# Tuning a minibinder against a DUF302 protein

The target was a DUF302 domain-containing protein from Planotetraspora.

Target sequence: MSDLEKRISAYGHAETVRRLEQEIGSRGATIYGRVDHAANAVSAGMRMPPTVVLIFGNPRGGTLIMQSAPAAAYDLPLRVLVREAGPEVLVEYRRPELLAAAFGLTAEAVAPLHVIDEIVLAATAPPSPEGRD

Starting binder: SDEEREYAREEARILMEQFKERLEELRREGASREELRFIVEAFKRRIAETEDPEERRELRRLMRENRDEIEAIIRAAQ

In silico complex, binder last:
């Protein structure tokens, strides 16, 4: 059903979003937008669980991909979804391999997009054990 | 109000039951003890982040009340 990679966060929804923004920024990427679906639902007189999409990327890598496959602009820049699902906070995103397959790109062309794996892992991981650093 | 407080407590009870069901589901799917403890600690952090103080208090109470059941699920994991 879903082609989204999924991780259970060690943190609540708001903290998970904050940590993602921190990891994106620490790696020099730009946050182009945020979509807060739950807030939008409230503005329509409706309710849903906390659900945020962060839209972010690096223009250089994105531009190189789009120069090679212009239609890939439909699926760029990268997006990460953070949502409450019952007792869990989930972080979901599309794997770069699926972008490659969809637009006929090589693994090399999308390799820089794998930074999303590192960002999500760092943002969702529990605190480090004492005595490691 | 009393009605708002009771609503918050009912929301907490629903969430706690969903949590126990999810934890058992993960155990049945082969989650390790370490993986299940991750889920428990994540849930505790989410409880601490709960804005409604009545819901937060009730969730903390329910965590204590269900401690033995949660530990039994973890111990049953491989």
């Amino acid at each position: 059903m879903s082609d989204l990679e999924k991780r259970i966060s060690a943190y609540g929804h708001a903290e998970t979003v904050r940590r993602l923004e921190q990891e994106i920024g620490s790696r020099g990427a730009t946050i182009y937008g945020r979509v807060d679906h739950a807030a939008n639902a409230v503005s329509a007189g409706m309710r849903m669980p906390p659900t945020v999409v962060l839209i972010f990327g690096n223009p250089r890598g994105g531009t190189l991909i789009m120069q090679s496959a212009p239609a890939a602009a439909y699926d760029l820049p990268l997006r990460v979804l953070v949502r409450e699902a019952g007792p869990e906070v989930l972080v979901e995103y599309r794997r770069p391999e699926l972008l490659a397959a969809a637009f006929g790109l090589t693994a090399e062309a999308v390799a820089p997009l794998h930074v999303i794996d590192e960002i999500v892992l760092a943002a969702t991981a529990p605190p480090s054990p004492e005595g490691r650093d | 109000s009393d009605e708002e407080r009771e609503y918050a407590r009912e929301e907490a009870r629903i969430l706690m039951e969903q949590f126990k069901e999810r934890l058992e589901e993960l155990r049945r799917e082969g989650a390790s003890r370490e993986e299940l403890r991750f889920i428990v600690e994540a849930f505790k952090r989410r409880i601490a982040e709960t804005e409604d103080p009545e819901e937060r208090r009730e969730l903390r109470r329910l965590m204590r009340e269900n401690r033995d059941e949660i530990e039994a699920i973890i111990r049953a994991a491989q």

All structures and binding effects described here were predicted by computation, and none was measured.

## 1. F38->H + R46->G

Both substitutions fell in the binder's second helix. F38 lay against target I8, S9, A10 and P126, while R46 formed a salt bridge with target E84 and hydrogen bonds to the backbone of G86 and P87.

The mutant scored far below the starting design, which remained the reference. It could not be placed reliably on the target, plausibly because it gave up both a hydrophobic contact and a charged anchor.

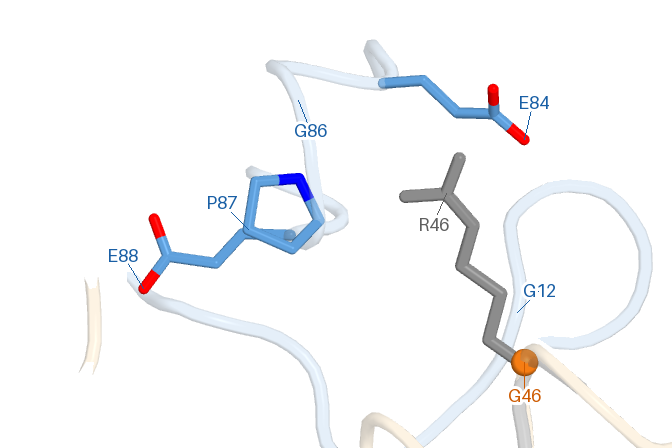
R46->G laid onto the earlier design's pose near target E84, G86 and P87, with the old side chain gray, the new residue orange and the target blue. Each close-up shows one of several predicted models, with close polar atoms joined by dashes; a bond that most other predictions lack is treated as absent in the text.

## 2. R45->N

Binder R45, in helix 2, hydrogen-bonded to the backbone of target A10 and leaned on Y11 and P127. With asparagine, predicted binding was essentially unchanged, and the reference stayed.

N45 kept the hydrogen bond but lost the other contacts, suggesting that the bond mattered more here than length or charge.

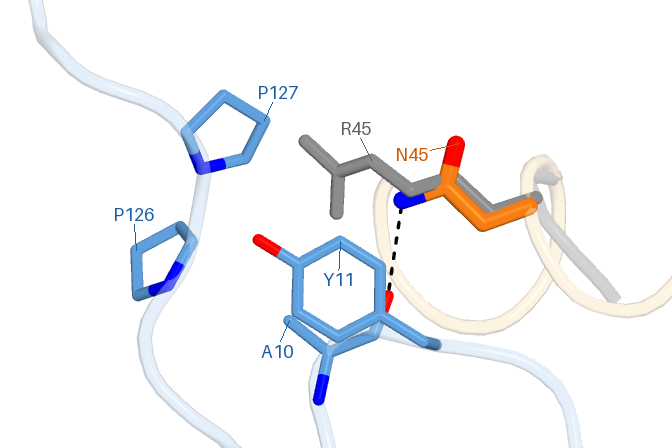
R45->N beside target A10, Y11 and P127.

## 3. I39->R + E69->R

In the binder, I39 of helix 2 touched target I8, while E69 of helix 3 had no lasting target contact. The predicted effect was positive, and this mutant became the reference.

R39 still touched target I8 and added a salt bridge to E88. Arginine's hydrocarbon stem and charged tip suit such a pair of neighbors, making it the likelier contributor, although R69, which remained out of contact, was not tested separately.

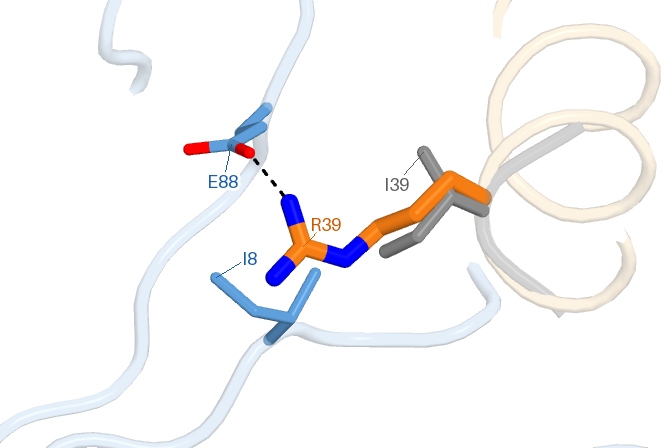
I39->R with target I8 and E88.

## 4. F38->L + R45->F + R46->K

This mutant altered helix 2 at F38, which met target I8, A10 and P126; at R45, bonded to the target's A10 backbone; and at R46, the partner of target E84. Predicted binding was sharply reduced.

No dependable binding arrangement emerged. Lysine keeps arginine's charge without its broad hydrogen-bonding group, but the smaller L38 or nonpolar F45 could also have been responsible.

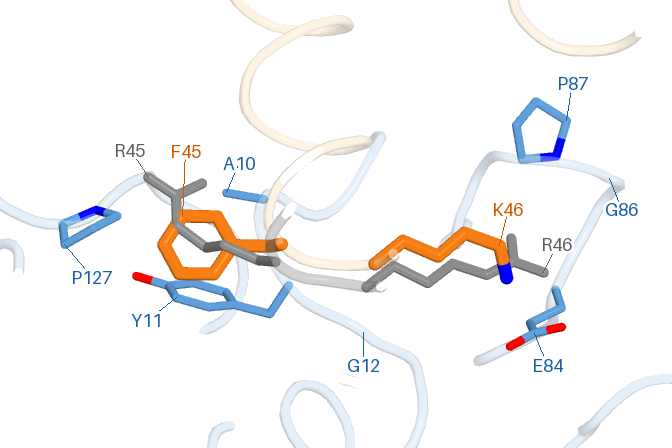
R46->K and R45->F among target A10, Y11, E84 and P87.

## 5. R46->I + E49->R

Binder R46 engaged target G12, E84, G86 and P87. One turn along, E49 hydrogen-bonded to the backbone of target G12 and touched E15. The modelled interface deteriorated severely.

The binder's position became uncertain. Isoleucine cannot form a salt bridge, and arginine's side chain donates hydrogen bonds where glutamate's accepts them, so both sites may have been mismatched.

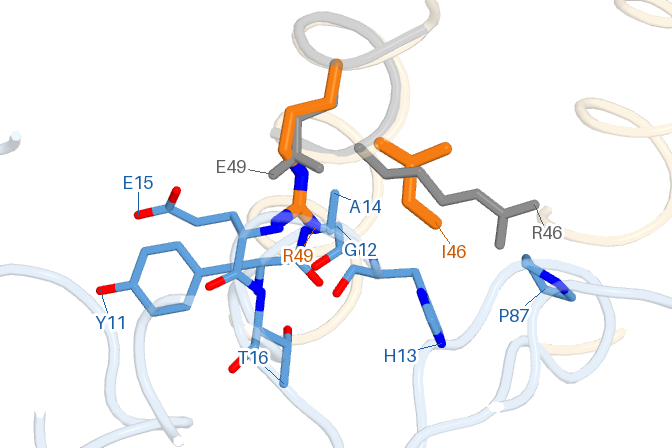
R46->I and E49->R overlaid on the earlier design's pose, near target G12, E15 and P87.

## 6. F19->L

F19, in the binder's first helix, rested against target P87. Leucine was expected to enhance affinity, and it was carried into the new reference.

L19 still met P87, while binder R46 stopped packing against that proline but kept its hydrogen bonds. A smaller hydrophobic side chain may have fitted the loop more comfortably, though no new contact explained the gain.

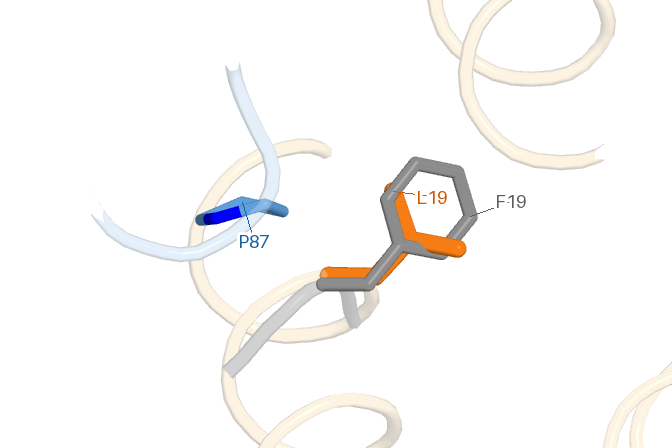
F19->L next to target P87.

## 7. E3->A + I14->E + E71->Q

Binder E3 and I14 sat in helix 1 and E71 in helix 3, none in regular contact with the target. The mutant scored about level with the reference and was not kept.

The replacements also stayed clear of the target, which probably explains their lack of effect.

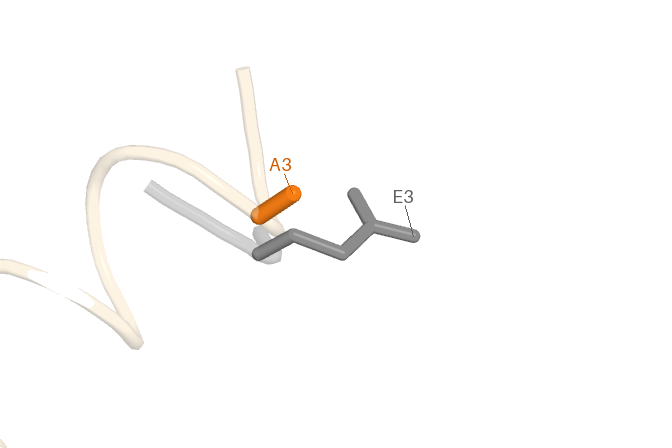
E3->A, with no target residue near enough to draw.

## 8. L19->G

Glycine removed the binder side chain that lay against target P87 at position 19. The predicted effect was negative.

G19 only grazed the proline, and binder L15 lost contact with it too. The position apparently still needed some hydrophobic bulk, and glycine may also have loosened the helix.

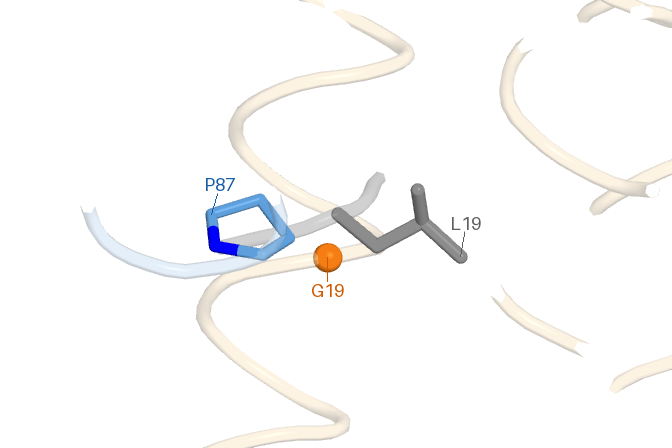
L19->G facing target P87.

## 9. L19->Y + F38->Y + R45->D

Binder L19 touched target P87, F38 covered the patch around target I8 and P126, and R45 bonded to the target's A10 backbone. Together, the substitutions were expected to reduce affinity greatly.

There was no trustworthy complex to inspect. The tyrosines may have crowded their sites, and aspartate is a poor stand-in for a hydrogen-bond donor, but these effects could not be separated.

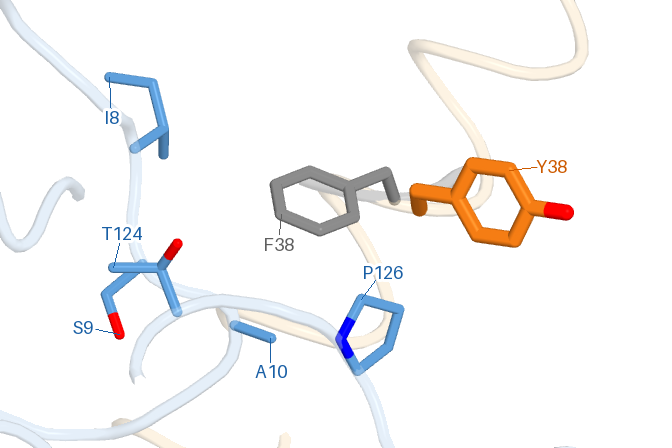
F38->Y superimposed on the earlier design's pose, with target I8, A10 and P126.

## 10. R45->W

Tryptophan replaced the binder arginine that reached the backbone of target A10 and lay along Y11 and P127. This mutant scored below the reference.

W45 touched target Y11 and E15 but lost the A10 bond. Binder E49 gained backbone bonds to target H13 and A14, while binder R22 slipped off target P87, and binder R46 lost its G12 contact and P87 bond. The bulky ring seems to have shifted the interface at a net cost.

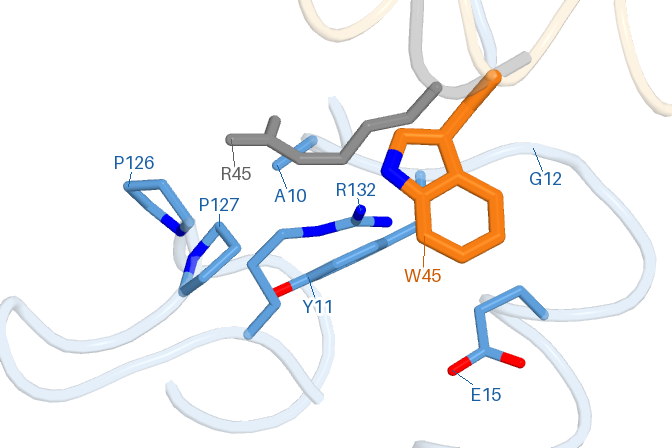
R45->W amid target A10, Y11, E15 and P127.

## 11. R45->F

Binder R45, with its contacts to target A10, Y11 and P127, next became phenylalanine. The predicted effect was strongly negative.

F45 touched only Y11. Binder R46 lost contact with target G12, and binder E49 moved its backbone bonding from target G12 to H13 and A14. Both aromatic replacements lacked the A10 bond that asparagine had preserved, again pointing to that bond as the position's main job.

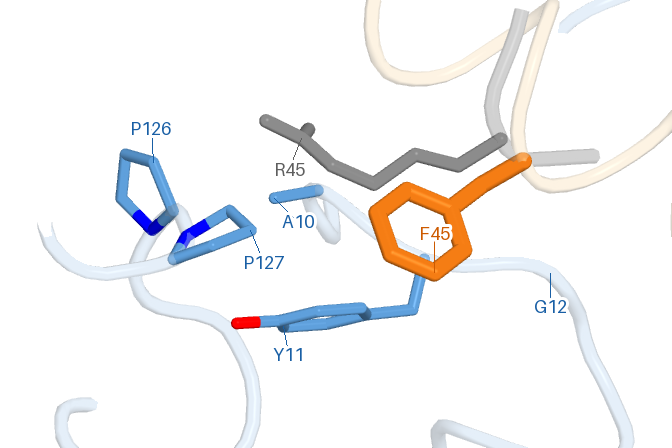
R45->F alongside target A10, Y11 and P127.

## 12. F38->Q

The ring of binder F38 spanned target I8, S9, A10 and P126. With glutamine there, the modelled interface deteriorated markedly.

Q38 kept just a glancing contact with P126. A flexible polar side chain probably could not cover this largely nonpolar patch as a flat hydrophobic ring did.

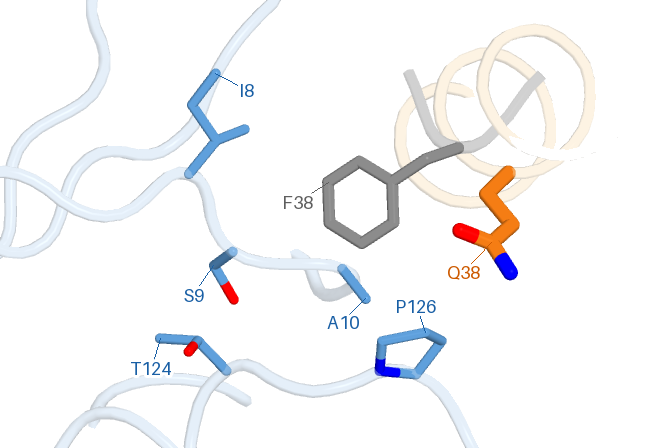
F38->Q at target I8, S9, A10 and P126.

## 13. E17->R + A48->P + D68->P

These binder residues lay in helices 1, 2 and 3 respectively, and none consistently touched the target. Predicted binding was improved, and all three substitutions entered the reference.

The new residues made no stable target contacts either, but binder E49 traded its backbone bond with target G12 for bonds to H13 and A14, and settled against A14. Proline at neighboring position 48 might have reshaped the helix. However, the same trade accompanied R45->F, so it cannot explain the gain by itself, and no single substitution can be credited.

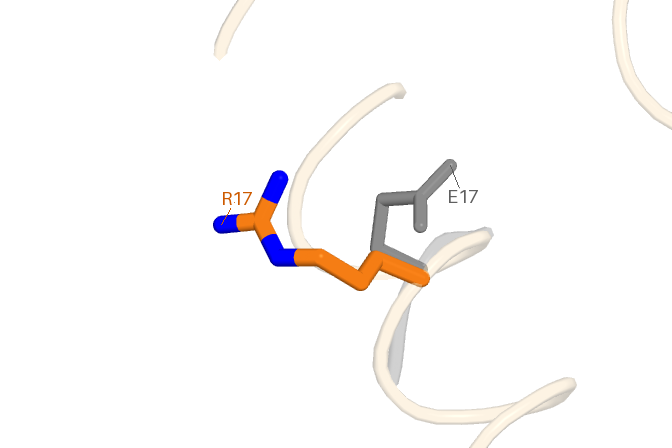
E17->R, with no target residue close enough to appear.

## 14. L19->V + R22->Y + E49->Q

In helix 1, binder L19 and R22 touched target P87, and R22 also formed a salt bridge with E88. Binder E49 bonded to the backbone of target H13, A14 and E15. The mutant scored far below the reference.

V19 and Y22 still met P87, but the salt bridge became a hydrogen bond, and Q49 retained only the E15 bond. Binder L15, Q18 and R39 lost their respective contacts with target G86, P87 and I8. Removing charge at both polar sites is a likely cause.

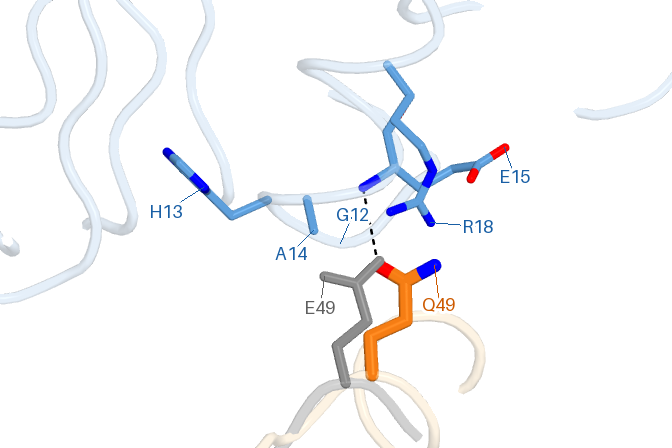
E49->Q near target G12, H13, A14 and E15.

## 15. F43->H + E49->N

Within helix 2, binder F43 pressed against target P87, and E49 held the target backbone from H13 to E15. A large reduction in affinity was expected from this pair.

The prediction gave no reliable placement. Histidine is a more polar partner for proline, and asparagine is shorter than glutamate and uncharged, so either change could have hurt.

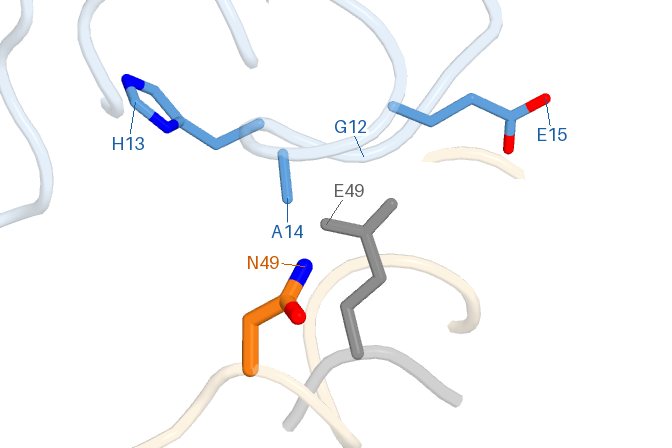
E49->N with target G12, H13, A14 and E15.

## 16. A42->G

Binder A42, in the middle of helix 2, sat against target A10. Predicted binding was reduced by the substitution.

G42 scarcely reached A10. Alanine's methyl group probably filled a small gap, and it also favors a helix more than glycine does.

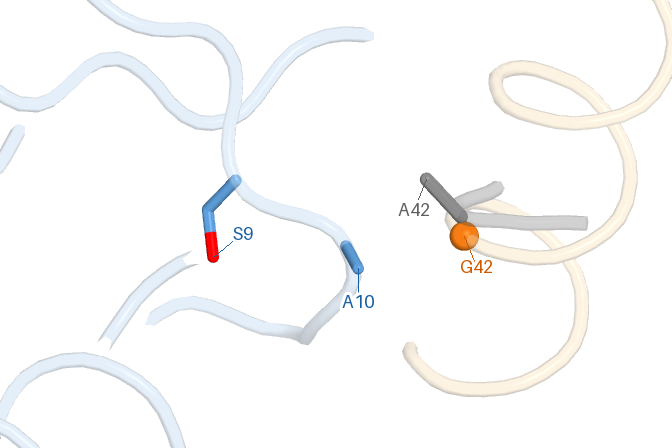
A42->G opposite target S9 and A10.

## 17. L19->A + F43->M

Binder L19 and F43 approached target P87 from different helices. Replacing both had a negative predicted effect.

M43 maintained the contact, whereas A19 hardly made it. Binder L15 left target G86, and binder E49 lost its bond to target H13 and its packing against A14, ending up near the like-charged E15. A looser fit around the proline would agree with L19->G, though methionine may have contributed.

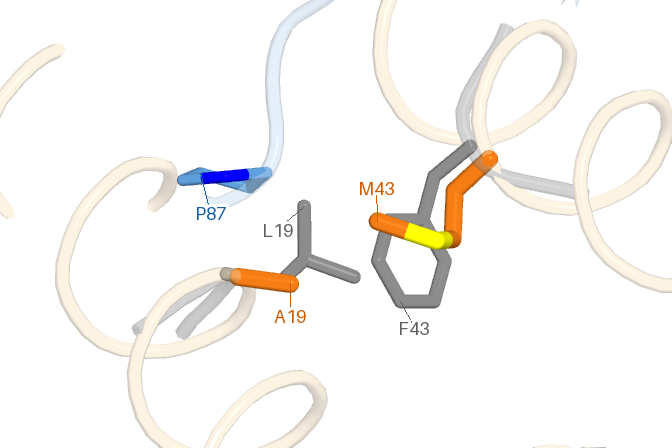
F43->M and L19->A around target P87.

## 18. Q18->M + A42->E

Binder Q18, in helix 1, touched target P87, and A42 faced target A10. Predicted binding was drastically reduced.

No convincing bound arrangement was found. Forcing a charged glutamate into alanine's small space is a plausible cause, but it was not tested apart from M18.

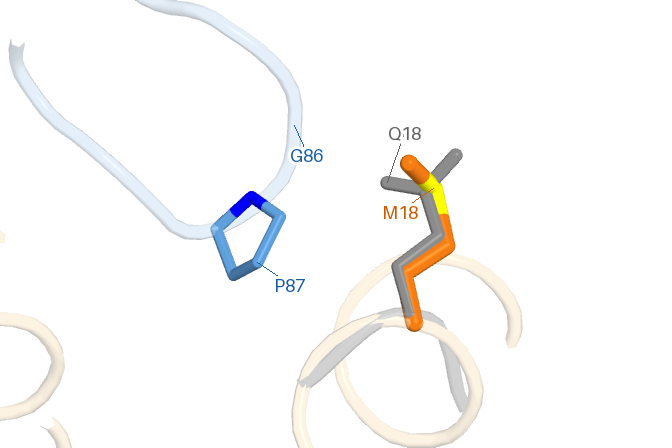
Q18->M laid onto the earlier design's pose, beside target G86 and P87.

## 19. R39->Q

Binder R39 lay against target I8 and formed a salt bridge with E88. The glutamine mutant scored below the reference.

Q39 still touched I8 and hydrogen-bonded to E88, while binder L15 lost contact with target G86. The neutral bond apparently did not make up for the charge pair, supporting the proposed role of I39->R.

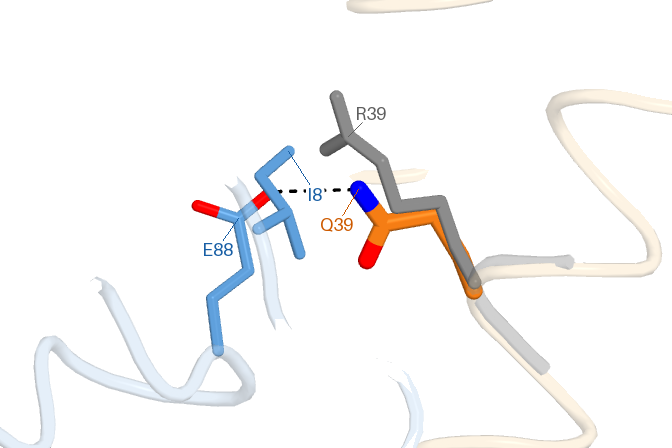
R39->Q beside target I8 and E88.

## What this target wants from a binder

The best design was mutant 13, which scored far above the start and carried E17->R + F19->L + I39->R + A48->P + D68->P + E69->R.

Final binder: SDEEREYAREEARILMRQLKERLEELRREGASREELRFRVEAFKRRIPETEDPEERRELRRLMRENRPRIEAIIRAAQ

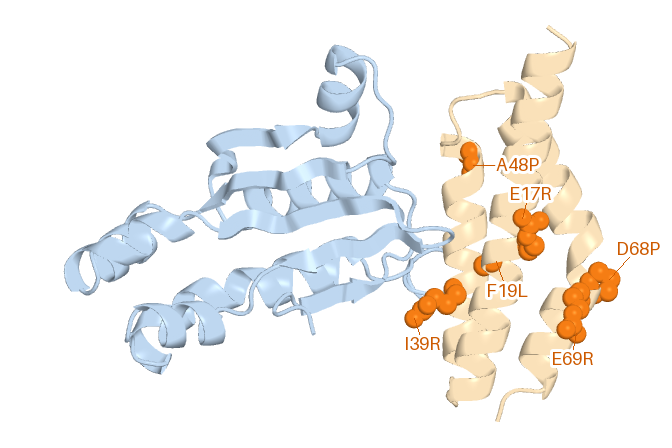
The whole final complex, with the target pale blue, the binder pale orange and side chains that differ from the start as orange spheres.

The predictions favored hydrophobic cover in two places. The target patch of I8, A10 and P126 suited phenylalanine at binder position 38 and a small alanine at 42. Target P87 was surrounded by binder L15, Q18, L19, R22 and F43, with mid-sized leucine preferred at 19 over phenylalanine or glycine.

Around these contacts, the favored design set arginines against the target's acids: binder R22 and R39 at E88, and R46 at E84. It also engaged the target backbone, through a hydrogen-bond donor at binder position 45 (arginine or asparagine) for A10, R46 for G86 and P87, and E49 for H13 to E15. The case for binder R22, F43, R46 and E49 is less direct, since they were changed only alongside other residues.

The predictions argued against glycine at binder positions 19 and 42, a polar residue such as glutamine at 38, aromatic rings at 45 and loss of the positive charge at 39. Every mutant that replaced R46 or E49 scored far below its reference, so both are sensible to preserve.